The nanobody covered a mixed patch on a bacterial RNA-binding S4 domain-containing protein: a hydrophobic helix face, loops bearing aspartates and asparagines, and strands from both ends of the chain.

Target sequence: MQEINIHTEYIKLDQLLKWANIADSGAFAKLIIQNGDVKVNGEVVLSRGKKIYKGDIIEVNGVGSFKVV

Starting nanobody: EVQLVESGGGLVQPGGSLRLSCAASGFSDIGSVIIGWVRRAPGKGEELVARVFFKYQATSYADSVKGRFTISADISKNTAYLQMNSLRVEDTAVYYCARVSVSSGGGPPTFDYWGQGTLVTVSS

Structure prediction before any mutation:
């Protein structure tokens, strides 16, 4: 599984999608999240502000899965 | 098996236009695919010039091509297009379509499937 390093205690989900180069803007990240294309630890998340911590597993439909470390 | 096949390259004079196509096959859900056009010129690195998320029709462009190039996606044909207008000599490159992948945070975008490339030559 791919790993994505973060340099803080947590990162908001929309910022994480930008950090991982899945989205190039906050508006694009919001679109992906609000359409139900993102799971955090196996559960669909619709909130762009969801806090993601080291150890969380993110799945983005059609793009792939990664672990935050 | 995933395949990306580019077409539409050729020789064109400055100020001219070309339309590139990227036919995608083997994806189980083309709607969730992000396709980018990456170009390589001799002595230069790779440049992601445009990308499109098929499902959302969401696009973005490099500053070097903004206003001149338009990317689009046709889900029914599993095809992305790059309309290149007002071409310049510096646009000369091999153009590849590629599927955007998850990349290391803070680094450049990465791609996990590549086409074979199509040559665009802009010369008088």
């Amino acid at each position: 599984m791919q790993e994505i390093n973060i340099h803080t205690e947590y990162i908001k989900l929309d910022q994480l999608l930008k950090w991982a180069n899945i989205a190039d803007s906050g508006a694009f990240a919001k679109l992906i999240i609000q359409n139900g294309d993102v799971k955090v630890n196996g559960e669909v998340v619709l909130s762009r502000g969801k806090k993601i911590y080291k150890g969380d597993i993110i799945e983005v439909n059609g793009v792939g899965s990664f672990k935050v470390v | 098996e995933v395949q990306l096949v580019e077409s539409g390259g050729g020789l064109v004079q400055p100020g001219g236009s070309l339309r590139l196509s990227c036919a995608a096959s083997g994806f189980s859900d083309i709607g969730s695919v992000i396709i980018g056009w990456v170009r390589r010129a001799p002595g230069k690195g790779e440049e992601l010039v445009a990308r499109v998320f098929f499902k959302y029709q969401a696009t973005s462009y490099a500053d070097s091509v903004k206003g001149r190039f338009t990317i689009s996606a046709d889900i029914s044909k599993n095809t992305a297009y790059l309309q290149m207008n007002s071409l310049r000599v510096e646009d000369t490159a091999v153009y590849y379509c590629a599927r955007v992948s998850v990349s290391s945070g803070g680094g450049p975008p990465t791609f996990d499937y590549w086409g074979q490339g199509t040559l665009v030559t802009v010369s008088s």

Every structure here was computed, and every verdict on binding is a prediction from a modeled interface, not a measurement. Numbering is sequential along each chain and follows no antibody scheme. Residues belong to the nanobody unless marked as the target's. Each variant was made from the best design so far, called the baseline.

## Variant 1

In p.Ser32His + p.Ala58Met, the mutations replaced a CDR1 serine resting on target Gly62 and a CDR2 alanine against target Phe28. Predicted affinity rose, and the pair entered the baseline. His32 hydrogen-bonded to target Asp37 and Asn61, while Met58 reached across target Phe28 and Leu31. A longer nonpolar side chain plausibly suited that helix face, though either mutation could have driven the gain.

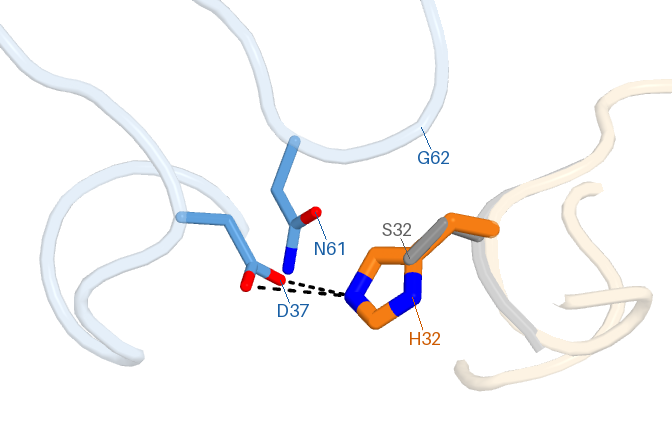
p.Ser32His beside target Asp37, Asn61 and Gly62, with the old side chain gray, the new one orange and target residues blue. In every panel, a dashed line is a polar contact in that particular model; the text follows the consensus of the predictions, so the two can differ.

## Variant 2

The mutation p.Ser101Arg enlarged a CDR3 residue that only grazed target Ala20. It was predicted to be beneficial and was kept. Arg101 merely brushed target Val63, but nanobody Ile34 and Val102 now settled against that valine, suggesting an indirect benefit through packing.

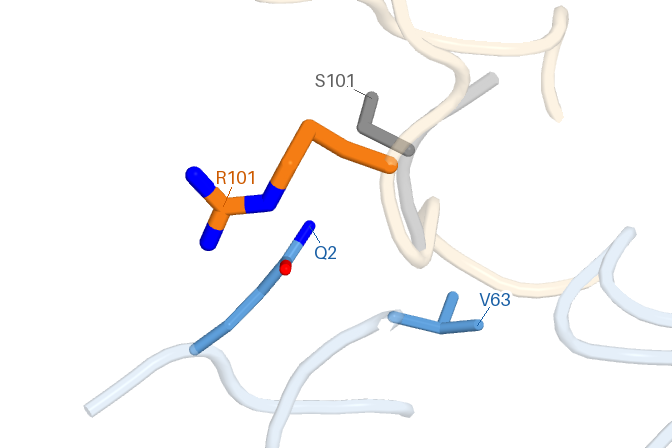
p.Ser101Arg near target Gln2 and Val63.

## Variant 3

With p.His32Gly, CDR1 lost the ring that hydrogen-bonded to target Asp37 and Asn61. The change was predicted to be neutral, and the baseline stayed. Gly32 only skimmed target Gly62 and Val63. Either the histidine's bonds were worth little, or contacts gained elsewhere, such as Ile34 against target Ile22, compensated.

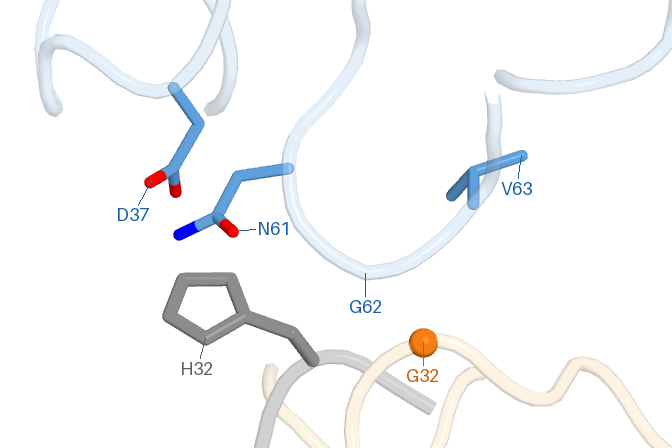
p.His32Gly with target Asp37, Asn61, Gly62 and Val63.

## Variant 4

The pair p.His32Tyr + p.Val100Ala replaced the same histidine and trimmed a CDR3 valine lightly touching target Val63. This variant was expected to be a weaker binder and was dropped. Tyr32 kept a hydrogen bond to target Asp37 but none to target Asn61, and Ala100 had no lasting contact. Ile34 and Val102 came off target Val63, which may have contributed.

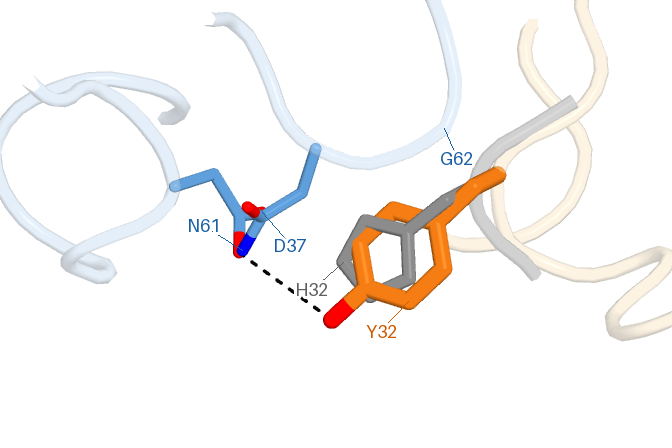
p.His32Tyr against target Asp37, Asn61 and Gly62.

## Variant 5

In p.His32Tyr + p.Ser103Gly, the histidine went along with a CDR3 serine that hydrogen-bonded to target Asn21 and, backbone to backbone, to target Ala20. Predicted affinity fell sharply, so the baseline held. The nanobody could not be placed reliably, leaving no contacts to explain the loss.

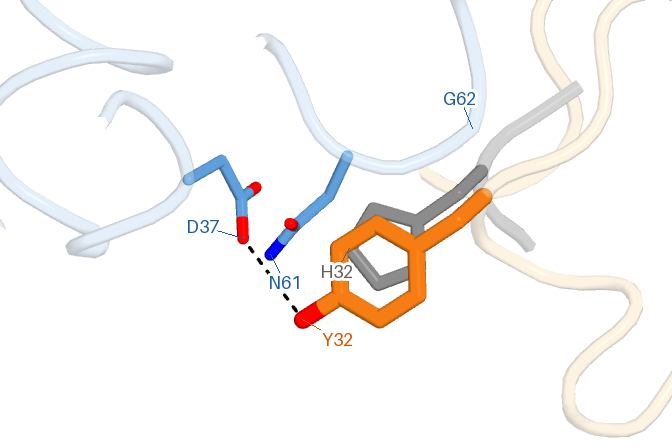
The p.His32Tyr site with target Asp37, Asn61 and Gly62.

## Variant 6

On its own, p.Ser103Gly removed the serine bonded to target Ala20 and Asn21. It was expected to reduce affinity and was set aside. Gly103 lost those bonds and just brushed target Gln2 and Ile4, while Val102 lost its backbone bond to target Gln2. Glycine's flexibility may have loosened the loop.

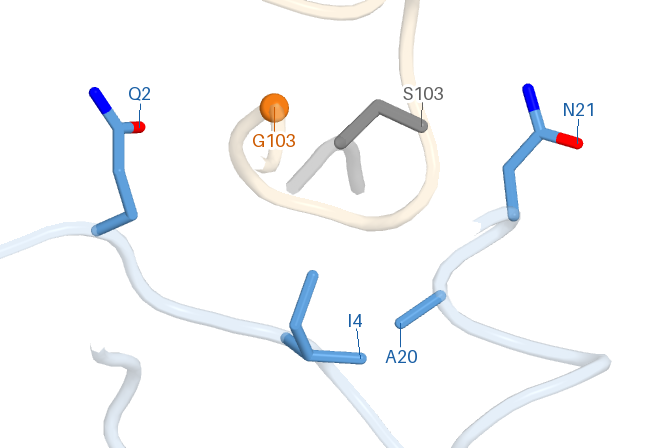
p.Ser103Gly among target Gln2, Ile4, Ala20 and Asn21.

## Variant 7

Next, p.Val100Ala + p.Ser103Gly shrank both the valine grazing target Val63 and the serine bonded to target Ala20 and Asn21. Predicted affinity rose greatly, making this the new baseline.

Neither new residue touched the target much, but their neighbors formed backbone-to-backbone hydrogen bonds: Val102 with target Val63, and Gly105 with target Glu3. Arg51 also gained a bond to target Asn21. Since Gly103 alone had been predicted to hurt, Ala100 made the difference in this setting. Perhaps the smaller side chain let the more flexible loop settle along the target's strands.

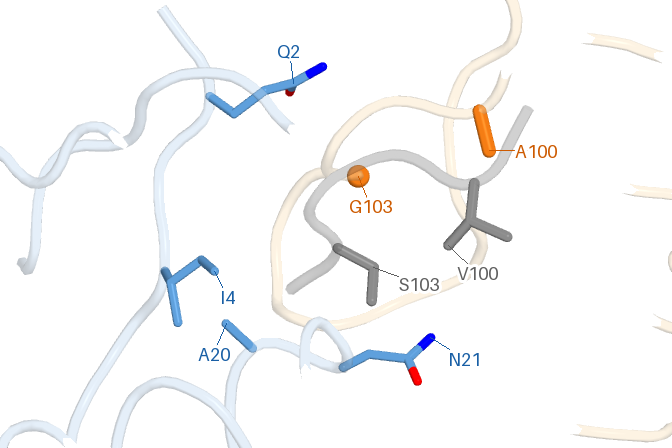
p.Val100Ala + p.Ser103Gly with target Gln2, Ile4, Ala20 and Asn21.

## Variant 8

The reversions p.Met58Ala + p.Arg101Ser removed a methionine now lying on target Ala23 and Phe28 and an arginine now bonded to the backbone of target Val63. The result was expected to be a much weaker binder and was discarded. Ala58 reached only target Phe28, and Ser101 scarcely met target Val63. Either loss could have mattered.

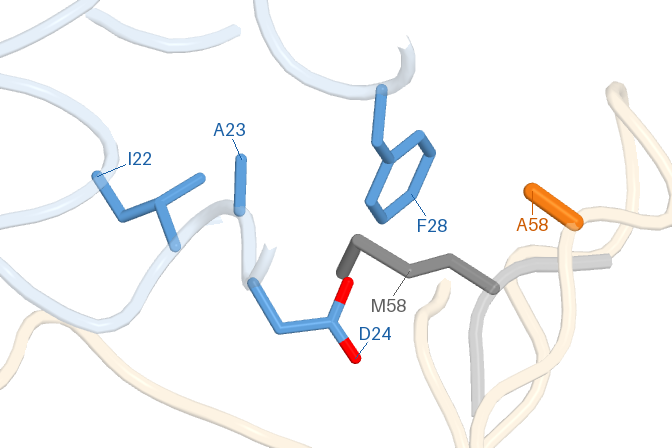
p.Met58Ala beside target Ile22, Ala23, Asp24 and Phe28.

## Variant 9

In CDR2, p.Tyr56Gln replaced a tyrosine that lay across target Phe28, Leu31, Ile32 and Asn35 and hydrogen-bonded to target Asp37. It was predicted to be strongly deleterious, and tyrosine stayed. No dependable binding arrangement emerged. Glutamine can form hydrogen bonds, but probably could not cover the helix as a broad ring did.

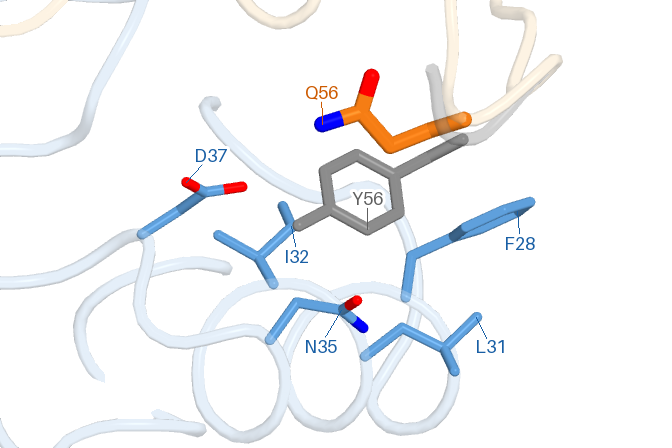
p.Tyr56Gln laid onto the baseline pose, with target Phe28, Leu31, Ile32, Asn35 and Asp37.

## Variant 10

With p.Arg101Met, an uncharged chain replaced the arginine that leaned on target Val63 and bonded to its backbone. Predicted affinity fell steeply, and arginine was retained. Methionine still touched that valine but could not donate the hydrogen bond, suggesting that arginine's polar tip or charge mattered.

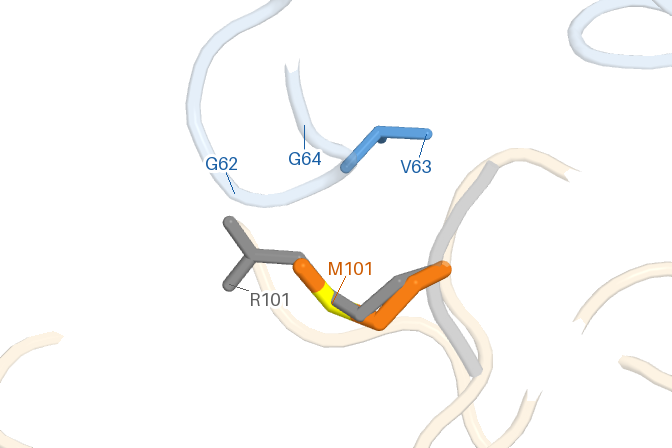
p.Arg101Met next to target Gly62, Val63 and Gly64.

## Variant 11

The pair p.His32Ser + p.Met58Ala reverted the histidine at target Asp37 and Asn61 and the methionine at target Ala23 and Phe28. It was expected to reduce affinity greatly and was not kept. The nanobody shifted, leaving Ser32 in faint contact with target Gly62 and Val63, and Ala58 on target Phe28. Tyr56 and Arg101 also lost packing, so the disturbance apparently spread.

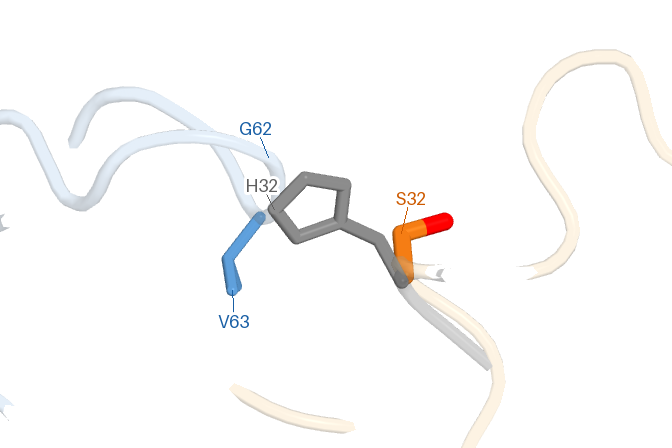
p.His32Ser near target Gly62 and Val63, with the old nanobody laid onto the new pose.

## Variant 12

Alone, p.Met58Ala shortened the side chain spanning target Ala23 and Phe28. Predicted affinity fell far below the baseline, which kept methionine. Alanine held on to target Phe28 but lost target Ala23. This isolated position 58 as important, probably because methionine could bridge the target's loop and helix.

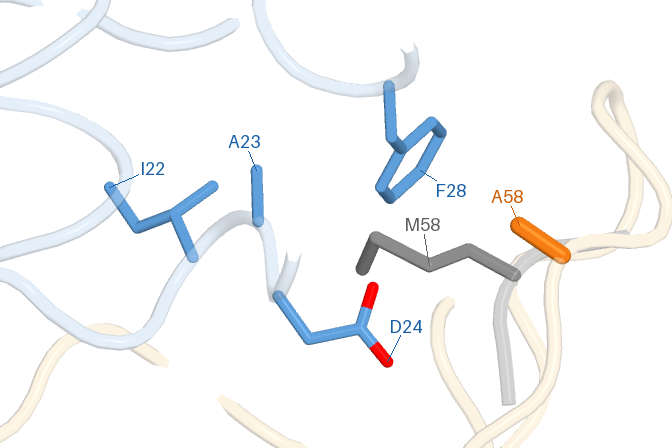
p.Met58Ala with target Ile22, Ala23, Asp24 and Phe28.

## Variant 13

In p.Tyr56Lys + p.Met58Phe, both residues covering target Phe28 changed. The combination was predicted to be highly deleterious and was dropped. It gave no trustworthy pose. A charge may have suited the hydrophobic helix poorly, or a rigid ring may not have fitted where methionine did.

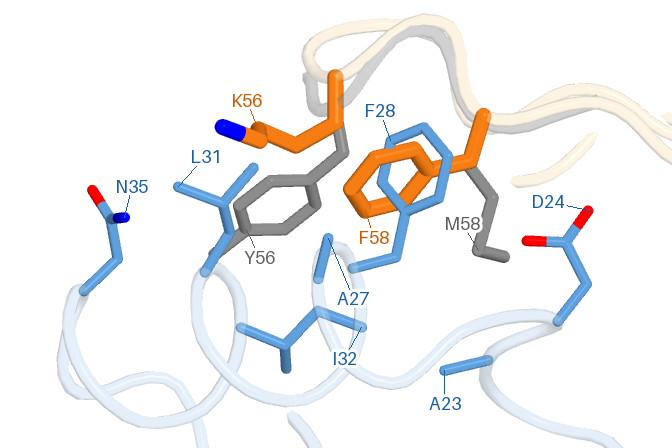
p.Tyr56Lys + p.Met58Phe overlaid on the baseline pose, with target residues including Ala23, Phe28, Leu31 and Ile32.

## Variant 14

The CDR3 pair p.Gly103Arg + p.Thr110Ile enlarged two residues that lightly brushed target Gln2, the glycine also grazing target Ile4. This variant was expected to be a far weaker binder, and the baseline stood. Its placement was uncertain. Added bulk may have altered the loop's shape, but neither mutation was tested alone.

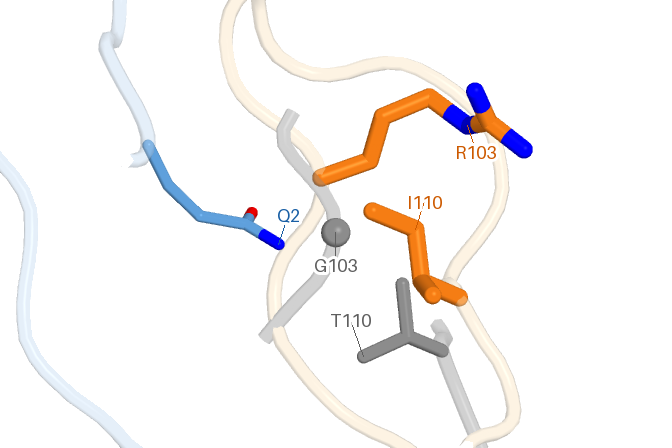
p.Gly103Arg + p.Thr110Ile near target Gln2.

## Variant 15

The mutation p.Val102Ser replaced a valine nestled among target Gln2, Ile22, Val63 and Gly64. Predicted affinity fell heavily, so valine remained. The complex could not be modeled with confidence, but a small polar side chain would likely fill this partly hydrophobic site poorly.

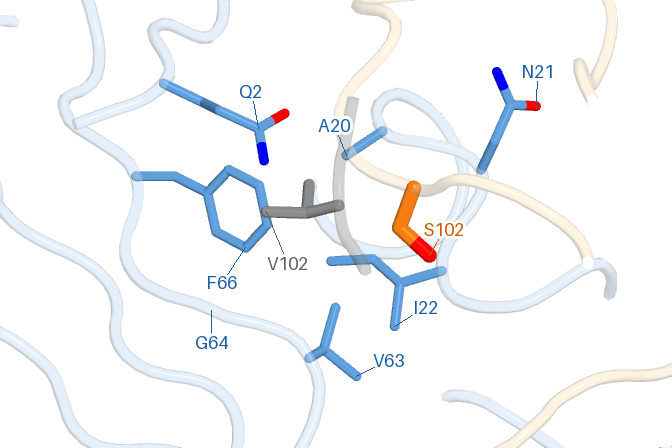
p.Val102Ser among target residues including Gln2, Ile22, Val63 and Phe66.

## Variant 16

With p.His32Ser + p.Arg101Ser, serines replaced the residues bonded to target Asp37, Asn61 and the Val63 backbone. The pair was expected to reduce affinity severely and was rejected. No reliable pose resulted. The earlier single mutations made arginine's loss the likelier cause, without proving it.

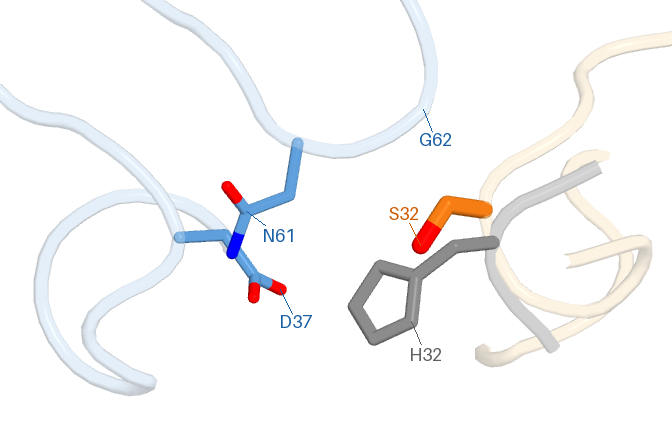
p.His32Ser beside target Asp37, Asn61 and Gly62.

## Variant 17

In p.Arg51Asn + p.Arg101Leu, the mutations removed a CDR2 arginine bonded to target Asn21 and the CDR3 arginine bonded to target Val63. Predicted affinity plunged, and both arginines stayed. The binding arrangement was unresolved, although losing long donors that reached the target's backbone was a plausible cause.

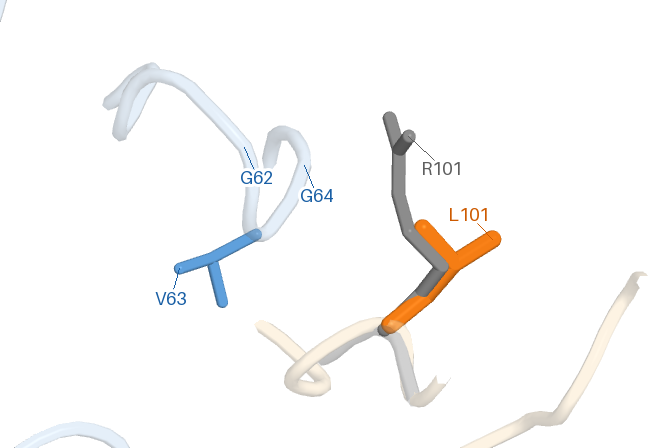
p.Arg101Leu superimposed on the baseline pose, with target Gly62, Val63 and Gly64.

## Variant 18

The pair p.Tyr56Phe + p.Pro109Leu changed the tyrosine bonded to target Asp37 and a CDR3 proline skimming target Asn21. It was predicted to be very deleterious and was not adopted. No convincing pose emerged. The missing hydroxyl, the loss of proline's rigidity or both could have been responsible.

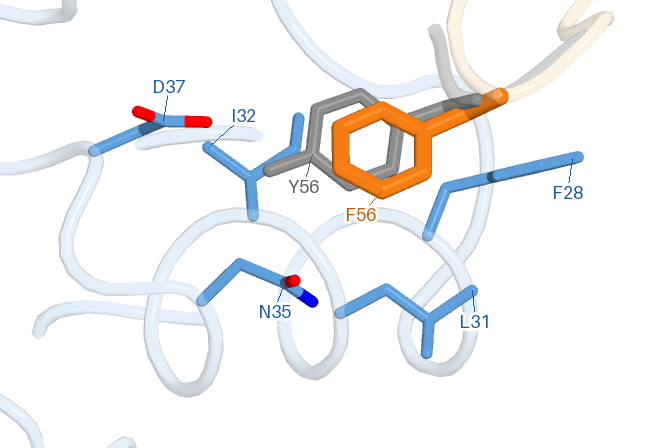
p.Tyr56Phe placed on the baseline pose, with target Phe28, Leu31, Ile32, Asn35 and Asp37.

## Variant 19

With p.Val102Leu, the side chain among target Gln2, Ile22, Val63 and Gly64 grew by one carbon. The variant was expected to be a much weaker binder and was discarded. Leucine kept the backbone bond to target Val63 and traded target Gly64 for Phe66. However, Arg51 lost its bonds to target Asn21 and Met58 left target Ala23, as though the extra bulk had pried nearby contacts apart.

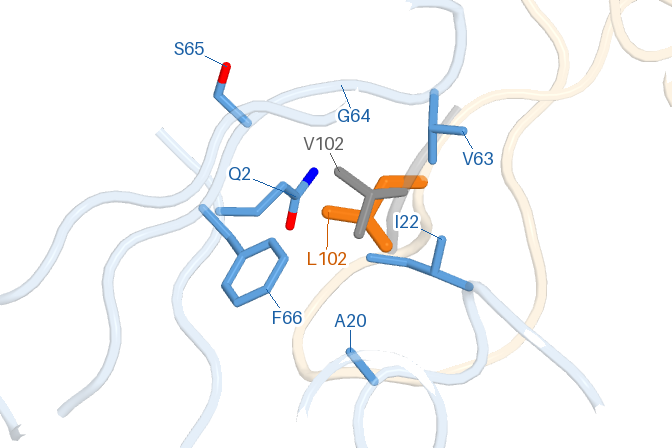
p.Val102Leu surrounded by target residues including Ile22, Val63, Gly64 and Phe66.

## What the predictions favored

Variant 7 was the best design, carrying p.Ser32His + p.Ala58Met + p.Val100Ala + p.Ser101Arg + p.Ser103Gly. Its interface was modeled confidently, and it was expected to be a far stronger binder than the starting nanobody.

Final sequence: EVQLVESGGGLVQPGGSLRLSCAASGFSDIGHVIIGWVRRAPGKGEELVARVFFKYQMTSYADSVKGRFTISADISKNTAYLQMNSLRVEDTAVYYCARARVGSGGGPPTFDYWGQGTLVTVSS

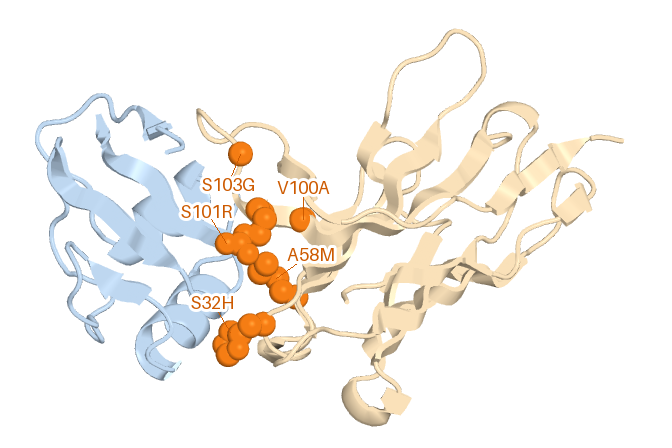
The final complex, with the target pale blue, the nanobody pale orange and side chains that differ from the start as orange spheres.

In CDR2, the predictions favored broad coverage of the helix around target Phe28: tyrosine at 56, also bonding to target Asp37, and a long, flexible hydrophobic residue at 58. Arg51 bonded to target Asn21 and Lys55 formed a salt bridge with target Asp37, though neither was tested alone. In CDR1, His32 made polar contacts, but glycine did about as well on an earlier baseline.

In CDR3, they favored arginine at 101 to reach the backbone of target Val63, and a compact hydrophobic valine at 102. Alanine at 100 and glycine at 103 were favored together, apparently letting the loop pair with the target's strands.

The predictions argued against swapping the ring at 56 for a polar chain, shortening 58, removing the polar tip at 101, making 102 polar or larger, and introducing Gly103 without Ala100.